# Designing a nanobody against an HTH crp-type domain-containing protein

The target is an HTH crp-type domain-containing protein from a bioreactor metagenome.

Target sequence: MQYIKSLSLNSQGMNRKITMLTQKTLRENILEYLKQQTILQNSATVLLPISKKELADYLGVQRPSLFRELKNLKEEGLIEINNRSVRIVR

Starting nanobody, numbered sequentially along the chain: QVQLVESGGGSAQPGGSLRLSCAVSGSTSDVSLLGWFRQAPGKQRELVARIARDDGSTNYADSVKGRFTISRDNGWNTVYLQSNSLKPEDSAVYYCNVHVFYRAVRSAYAYWGQGTQVTVSS

This is the structural model for those sequences.
């Protein structure tokens, strides 16, 4: 039997994302996005479901800003990133 | 809505192979990730493999790296798991899974198949 499974986090995540974009930094929005993907994907390592170009649009920033912040997060040791695979380190 | 039907499960000897298939149908244009999970009795469901639709990037559990390969047809109507060098520890119900991102409403959903049993003799 096939069924639709919708996580209640999806609705809460959308509301939180809108609030976060008006009240939080780009890096905080990236980390929140990754946390929500960890839950939705049931995995500590996130496989980005969309390109980084589309992720920039989703987060409401220009691509160079997203790429710069991802690089900063990686260099600071806050994420591990290899192509589309991303994990929050701490 | 997305419908998933798994097939290809069954019994194997240690060191043997099985090829699992998942037929993906319905409203599939917004599917973003496709994958396989498995669950043995008394254990939590665990990721086995995933593939991203847009660029084919993959992600595997460490326990299956080098033995299992996820792939798909060109139309993304079927996703496969080629499971080689099977071990008794691989015995589980295997579930097909897809993630959909509906861009118009900025919502993500997960869909699951009913599962197919894989049994590897001890």
């Amino acid at each position: 039997m096939q069924y639709i499974k919708s996580l209640s986090l999806n609705s809460q995540g959308m509301n939180r994302k809108i609030t976060m974009l008006t009240q939080k930094t780009l890096r905080e929005n990236i980390l929140e996005y990754l946390k929500q993907q960890t839950i939705l994907q049931n995995s500590a390592t996130v496989l980005l479901p969309i390109s980084k170009k589309e992720l920039a649009d989703y987060l409401g920033v220009q691509r160079p800003s997203l790429f710069r912040e991802l690089k900063n997060l990686k260099e600071e040791g806050l994420i591990e990133i290899n192509n589309r695979s991303v994990r929050i380190v701490r | 809505q997305v419908q998933l039907v798994e097939s290809g499960g069954g019994s194997a000897q240690p060191g043997g192979s099985l090829r699992l298939s998942c037929a993906v149908s319905g409203s599939t244009s917004d599917v973003s990730l496709l994958g396989w999970f498995r669950q043995a009795p008394g254990k939590q469901r665990e990721l086995v493999a995933r593939i991203a639709r847009d660029d084919g990037s993959t992600n595997y559990a460490d326990s299956v790296k080098g033995r299992f390969t996820i792939s798909r047809d060109n139309g993304w109507n079927t996703v496969y798991l080629q499971s080689n060098s099977l071990k008794p520890e691989d015995s589980a119900v295997y579930y097909c899974n897809v993630h959909v991102f509906y861009r118009a409403v900025r919502s993500a959903y997960a869909y699951w198949g009913q599962g197919t049993q894989v049994t590897v003799s001890s």

All structures and binding effects described here are computed predictions, and none has been measured.

## Trial 1: Asn59 to Leu

Changing the binder's Asn59, in CDR2, to Leu makes the modelled interaction much stronger. Asn59 only grazes target Thr45, Leu47 and Ser85, whereas leucine settles against Thr45 and Leu47. A nonpolar side chain probably covers their hydrocarbon surfaces better than an amide can. Binder Arg50 also trades a hydrogen bond to the backbone of target Thr45 for one to the backbone of Gln41. This variant becomes the working design.

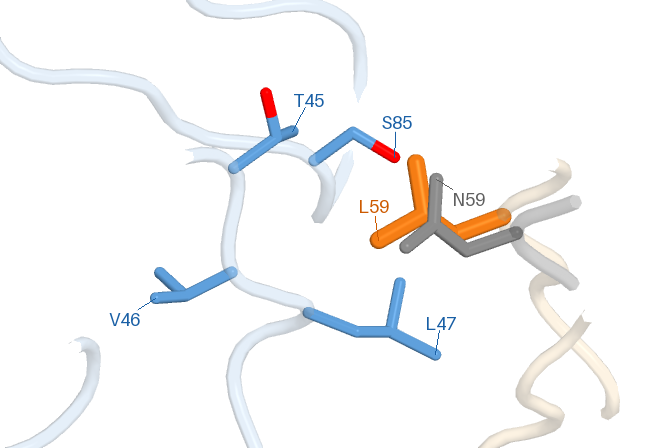
Asn59 to Leu, with the old side chain gray, the new one orange, and target Thr45, Val46, Leu47 and Ser85 blue. Each close-up shows one of several predicted models, with close polar atoms joined by dashes; the discussion ignores those that don't recur across predictions.

## Trial 2: Ala52 to Trp and Asp55 to Trp

Replacing both Ala52 and Asp55 in CDR2 with Trp is predicted to impair binding severely. In the working design, Ala52 rests against target Leu47 and Asp55 forms a salt bridge with target Arg84. The variant cannot be placed reliably on the target, so its contacts are unknown. Crowding and the lost charge are plausible causes, but neither substitution can be blamed alone. Both are dropped.

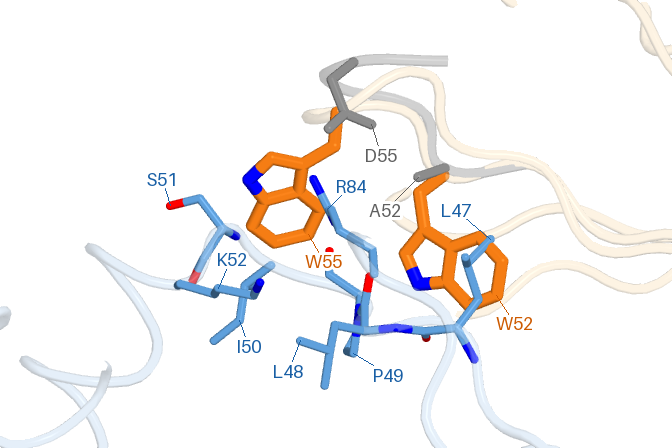
Ala52 to Trp and Asp55 to Trp, overlaid on the earlier pose near target Leu47, Pro49 and Arg84.

## Trial 3: Ala108 to Phe and Tyr111 to Ile

In CDR3, Ala108 to Phe and Tyr111 to Ile are together expected to help. Alanine hardly reaches target Leu40, while the phenyl ring lies against target Tyr33, Pro49, Ile50 and Tyr58, a patch well suited to an aromatic group. Binder Ala110 gains contact with target Leu40, and binder Arg103 loses its packing against target Glu54.

Position 111 makes no lasting contact before or after. Phe108 is therefore the likelier contributor, although this trial cannot separate the two. Both enter the working design.

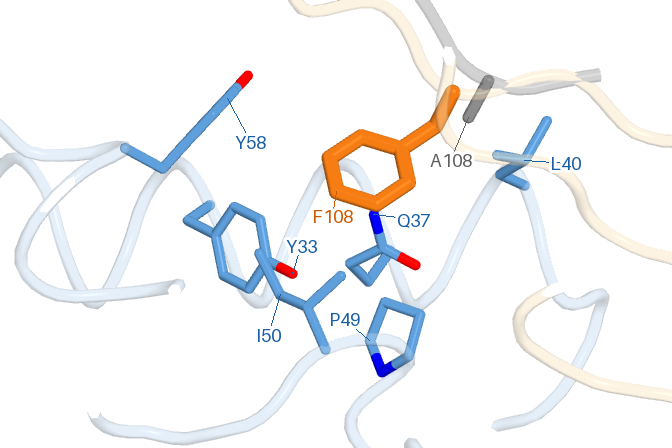
Ala108 to Phe among target Tyr33, Leu40, Pro49, Ile50 and Tyr58.

## Trial 4: Leu59 to Gly

With Leu59 in CDR2 changed to Gly, the modelled interaction gets weaker. Leucine leans on target Thr45, but glycine has no side chain to maintain a contact. The binder shifts, losing the hydrogen bond from its Arg50 to the backbone of target Gln41 and the contact between its Ala52 and target Leu47. Together with trial 1, this suggests that position 59 benefits from nonpolar bulk. Leu59 stays.

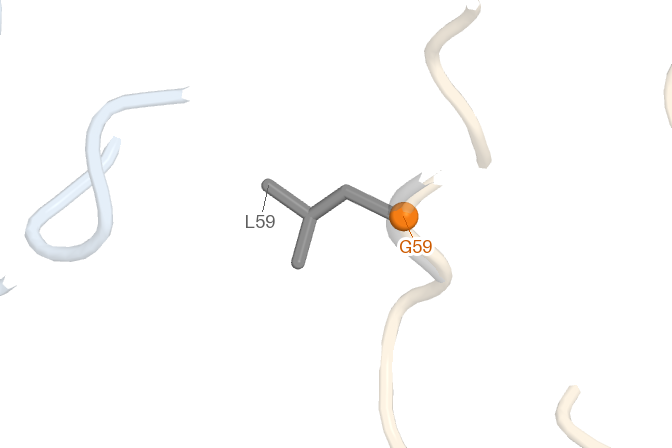
Leu59 to Gly, with the old binder overlaid on the new pose and no target residue near enough to draw.

## Trial 5: Leu33 to Gln

Substituting Gln for Leu33 in CDR1 is expected to hurt a great deal. Leucine nestles among target Gln41, Leu47 and Pro49. Glutamine gives up Gln41, keeps the others and hydrogen-bonds to the backbone of target Leu47 and Leu48, while binder Phe108 picks up target Leu40. Burying an amide costs it its bonds to water, and the new hydrogen bonds may not repay that cost. The working design keeps Leu33.

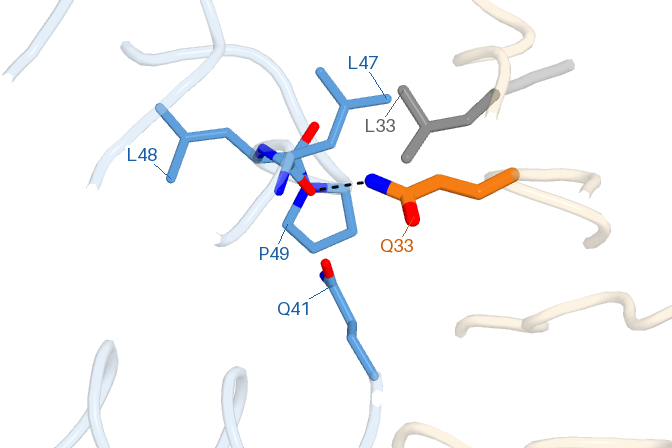
Leu33 to Gln beside target Gln41, Leu47, Leu48 and Pro49.

## Trial 6: Leu33 to Met

Changing the same binder residue, Leu33, to Met leaves the modelled interaction far weaker. Methionine still meets target Gln41, Leu47 and Pro49, and binder Arg103 gains packing against target Glu54, so the contacts alone do not explain the loss. The pose does move, which suggests that a longer, unbranched chain cannot reproduce leucine's fit. The substitution is discarded.

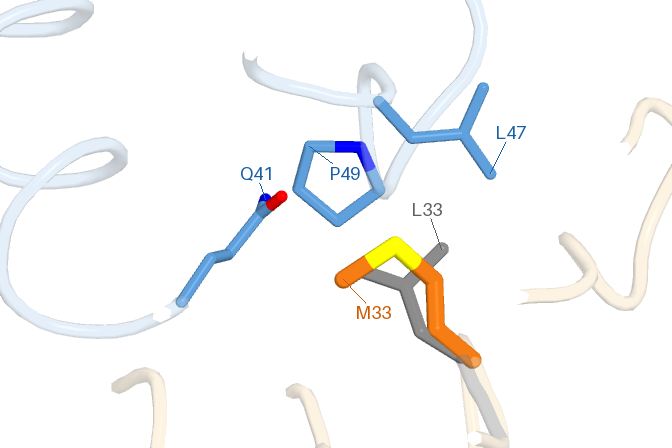
Leu33 to Met near target Gln41, Leu47 and Pro49, with the old binder overlaid on the new pose.

## Trial 7: His99 to Ile

His99 to Ile, in CDR3, is predicted to improve binding. Both side chains lie against target Leu40 and Gln41, but a branched hydrocarbon probably matches Leu40 and the carbon stem of Gln41 better than a polar imidazole does. Elsewhere, the binder's own framework Leu47 gains contact with target Ser43 and its Phe108 with target Leu40, while its Ala52 leaves target Leu47. Ile99 joins the working design.

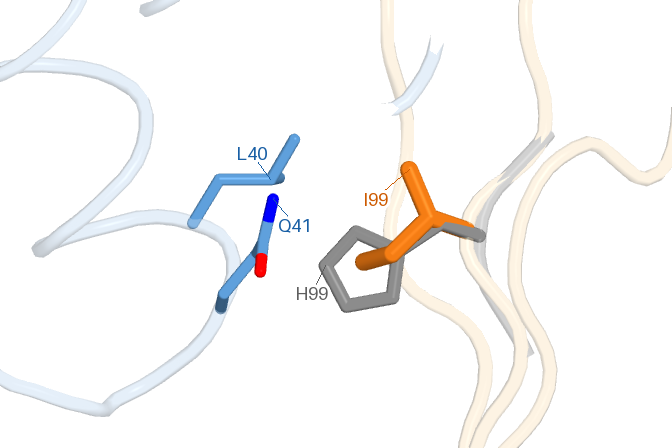
His99 to Ile beside target Leu40 and Gln41, with the old binder overlaid on the new pose.

## Trial 8: Phe108 to Tyr

Exchanging Phe108 in CDR3 for Tyr leaves predicted binding about the same. The ring stays against target Tyr33, Leu40, Pro49 and Tyr58, adding a hydrogen bond to Tyr33 but losing contact with Ile50. The site appears to tolerate the extra hydroxyl without rewarding it, perhaps because gain and loss cancel. Phe108 is retained.

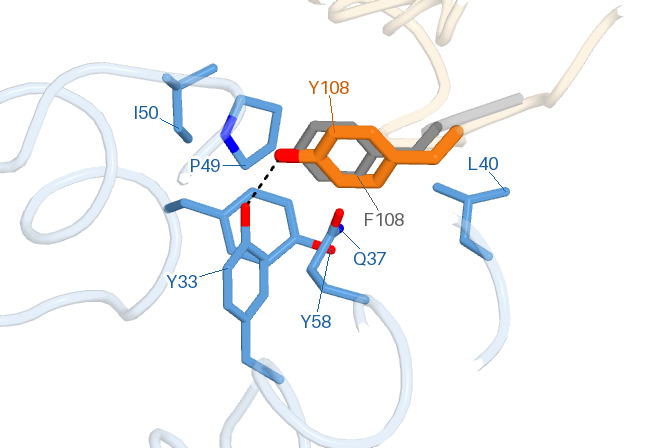
Phe108 to Tyr among target Tyr33, Leu40, Pro49, Ile50 and Tyr58.

## Trial 9: Phe108 to Leu

When binder Phe108 becomes Leu, the modelled interaction gets much weaker. Leucine holds on to target Leu40 and Pro49 but misses Tyr33, Ile50 and Tyr58. The losses spread: binder Leu33 parts from target Gln41, and binder Phe101 from target Tyr58. Being hydrophobic seems insufficient here, where a broad, flat ring can span the patch. The working design is unchanged.

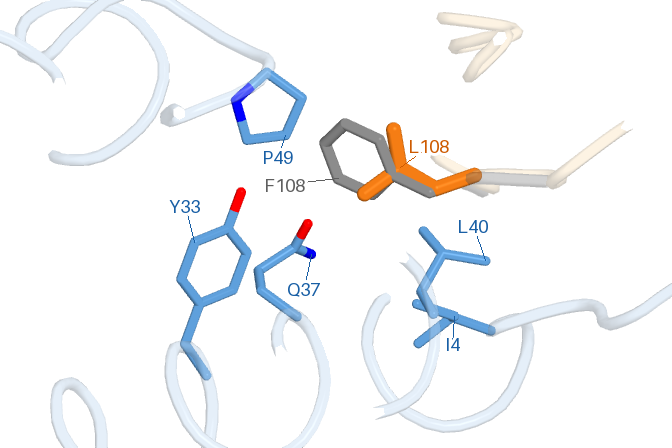
Phe108 to Leu near target Tyr33, Gln37, Leu40 and Pro49, with the old binder overlaid on the new pose.

## Trial 10: Tyr109 to Met

Tyr109 to Met, in CDR3, is expected to make little difference. Tyrosine rests against target Leu9, whereas methionine gives that up and only brushes target Leu40. The Leu9 contact thus appears to contribute little, and adjacent loop positions can differ greatly in importance. Tyr109 stays.

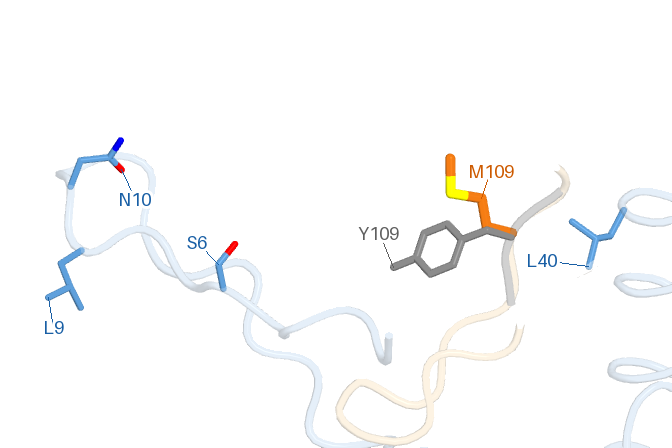
Tyr109 to Met with target Ser6, Leu9, Asn10 and Leu40.

## Trial 11: Ile99 to Lys

Putting Lys in place of Ile99 in CDR3 is predicted to impair binding sharply. Lysine keeps target Gln41 but exchanges Leu40 for Pro49, and it finds no salt bridge. Binder Leu33, Phe37 and Arg50 lose their packing against target Gln41, Asn42 and Leu47, respectively, although a backbone hydrogen bond appears between binder Arg45 and target Asn42. An unpaired charge in this largely nonpolar setting is a likely cause. Ile99 is kept.

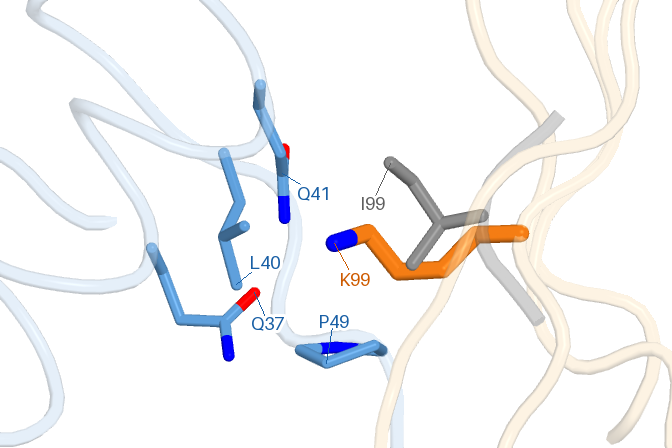
Ile99 to Lys among target Gln37, Leu40, Gln41 and Pro49.

## Trial 12: Thr58 to Ser

Trimming the binder's Thr58, in CDR2, to Ser leaves the modelled interaction essentially unchanged. Threonine only skims target Leu47 and Ser85, and serine only Leu47. The missing methyl group probably has little interface surface to cover. The substitution is not carried forward.

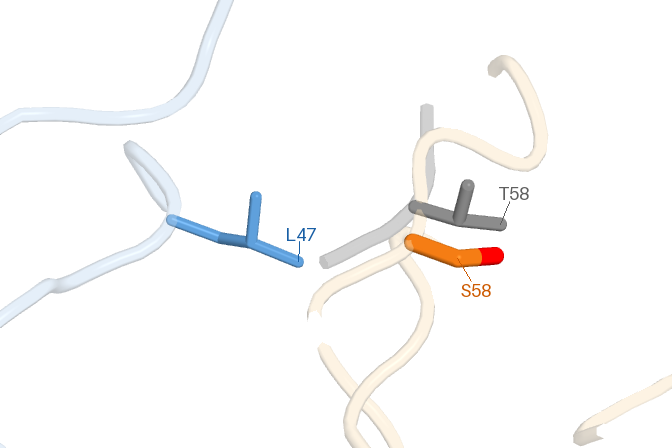
Thr58 to Ser near target Leu47.

## Trial 13: Ser57 to Gln

Lengthening Ser57 in CDR2 to Gln is expected neither to help nor to hurt appreciably. Serine sits against target Arg84. Glutamine keeps that contact and also reaches and hydrogen-bonds to target Asn83, while binder Ala52 meets Arg84 too. The added contacts bring no clear predicted benefit, possibly because the new hydrogen bond merely replaces one to water. Ser57 remains.

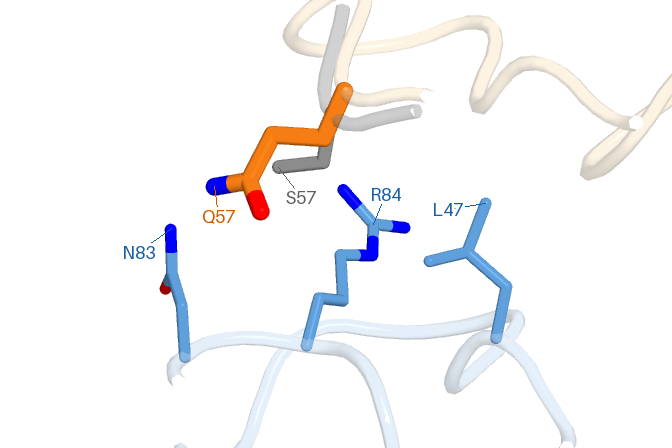
Ser57 to Gln with target Leu47, Asn83 and Arg84.

## Trial 14: Leu33 to Phe

Leu33 to Phe, in CDR1, greatly weakens the modelled interaction. The ring touches target Gln41, Leu47 and Pro49 just as leucine does, but the binder moves and its Ser57 comes away from target Arg84. The ring may be too bulky for the space. Since Gln and Met also fare poorly, this site seems to select for leucine's shape as well as its nonpolar character. Leu33 stays.

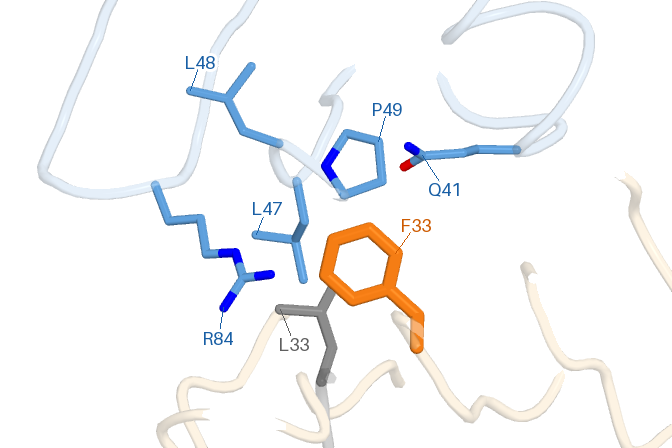
Leu33 to Phe among target Gln41, Leu47, Leu48, Pro49 and Arg84.

## Trial 15: Phe108 to Ala

Returning binder Phe108 to Ala is predicted to impair binding. Alanine retains target Leu40 but cannot reach Tyr33, Pro49, Ile50 or Tyr58. The pose changes, and binder Ser32 and Ala110 lose target Pro49 and Leu40, respectively. Because Ile111 is still present, this trial isolates the ring and supports its role in trial 3. The contacts do not clearly explain why alanine costs less than leucine. The working design keeps Phe108.

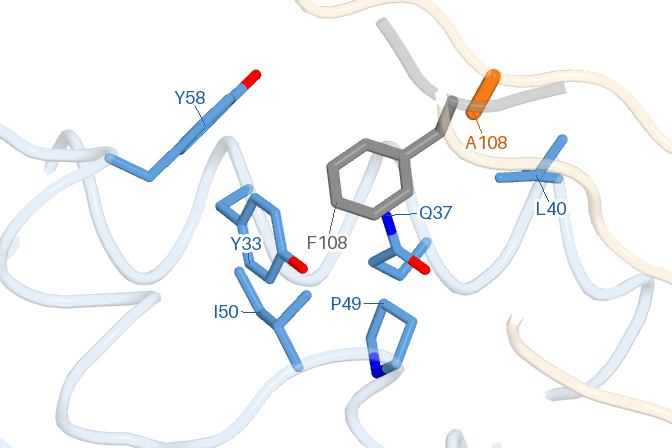
Phe108 to Ala with target Tyr33, Leu40, Pro49, Ile50 and Tyr58.

## Trial 16: Asp55 to Glu

With Asp55 in CDR2 changed to Glu, predicted binding holds roughly steady. Both acids form a salt bridge with target Arg84, and the longer glutamate also lies along it. Arginine's flexibility may let it pair with a carboxylate at either reach. Asp55 is retained.

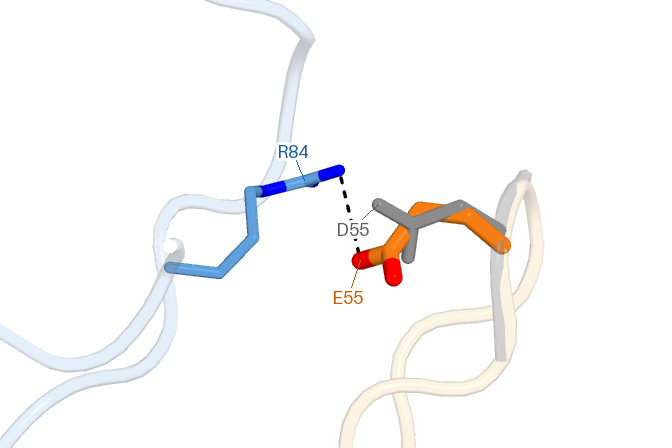
Asp55 to Glu beside target Arg84.

## Trial 17: Asp54 to Pro and Ile99 to Ser

Asp54 to Pro in CDR2, combined with Ile99 to Ser in CDR3, is expected to hurt badly. Proline touches target Ile50 and Arg84 but cannot form aspartate's salt bridge to Arg84. Serine only grazes target Leu40, where isoleucine fits against both Leu40 and Gln41. As the binder shifts, its Leu47 leaves target Ser43 and its Ala52 regains target Leu47. The lost charge, the lost packing or both could be responsible, and neither substitution is adopted.

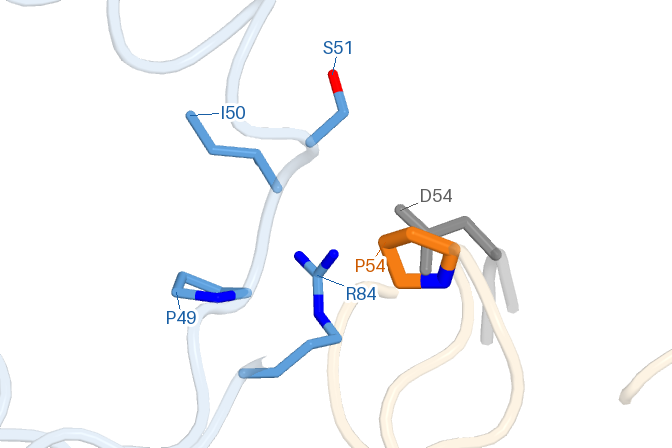
Asp54 to Pro near target Pro49, Ile50, Ser51 and Arg84.

## Trial 18: Phe108 to His

Replacing binder Phe108 with His makes the modelled interaction weaker. Histidine stays against target Tyr33, Leu40 and Pro49 and hydrogen-bonds to Tyr33, but loses Ile50 and Tyr58. Tyrosine at this position also bonds to Tyr33 yet still reaches Tyr58, so histidine's smaller, more polar ring probably covers too little of the patch. Phe108 stays.

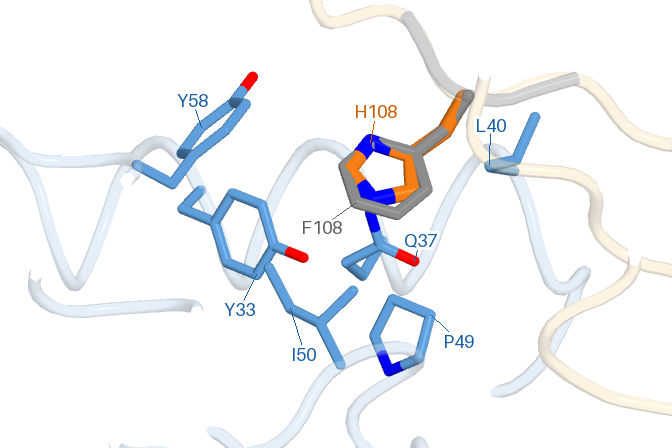
Phe108 to His among target Tyr33, Leu40, Pro49, Ile50 and Tyr58.

## The final design

The best design overall is the working design from trial 7, carrying Asn59 to Leu, His99 to Ile, Ala108 to Phe and Tyr111 to Ile. Its predicted binding is much stronger than the starting nanobody's, and its interface is modelled with confidence.

Final sequence: QVQLVESGGGSAQPGGSLRLSCAVSGSTSDVSLLGWFRQAPGKQRELVARIARDDGSTLYADSVKGRFTISRDNGWNTVYLQSNSLKPEDSAVYYCNVIVFYRAVRSFYAIWGQGTQVTVSS

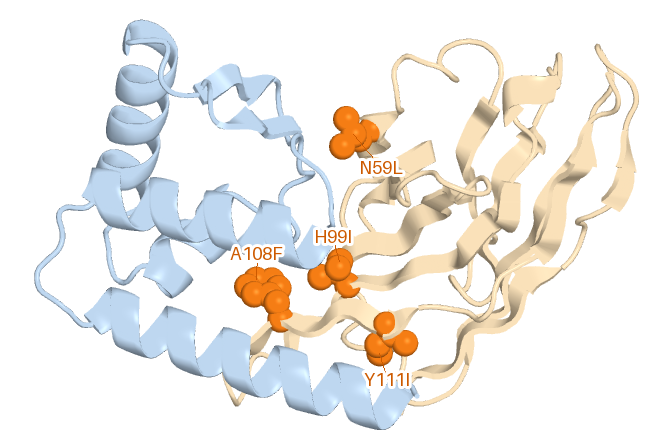
The whole final complex, with the target pale blue, the binder pale orange and the side chains that differ from the start as orange spheres.

## What this target wants from a binder

The predictions favor closely fitted nonpolar side chains at binder positions 33, 59, 99 and 108. Position 108 does best with a large aromatic ring, Phe or Tyr, spanning target Tyr33, Leu40, Pro49 and Tyr58. Position 33 prefers leucine against target Gln41, Leu47 and Pro49. Isoleucine at 99 suits target Leu40 and Gln41, and leucine at 59 covers the target loop from Thr45 to Leu47.

Around these, the model pairs binder Asp54 and Asp55 with target Arg84, and binder Arg103 and Arg106 with target Glu54 and Asp57, although no trial isolates the value of those charges. Glu55, Gln57, Ser58 and Met109 are each tolerated in the binder without predicted gain.

The predictions argue against polar or charged residues at the four main positions, a smaller side chain at 59 or 108, and even nonpolar replacements such as Met or Phe at 33. They also disfavor tryptophans at 52 and 55 together. Extra hydrogen bonds from positions 33, 57 and 108 bring no predicted improvement, so shape and nonpolar fit appear to be the better guide.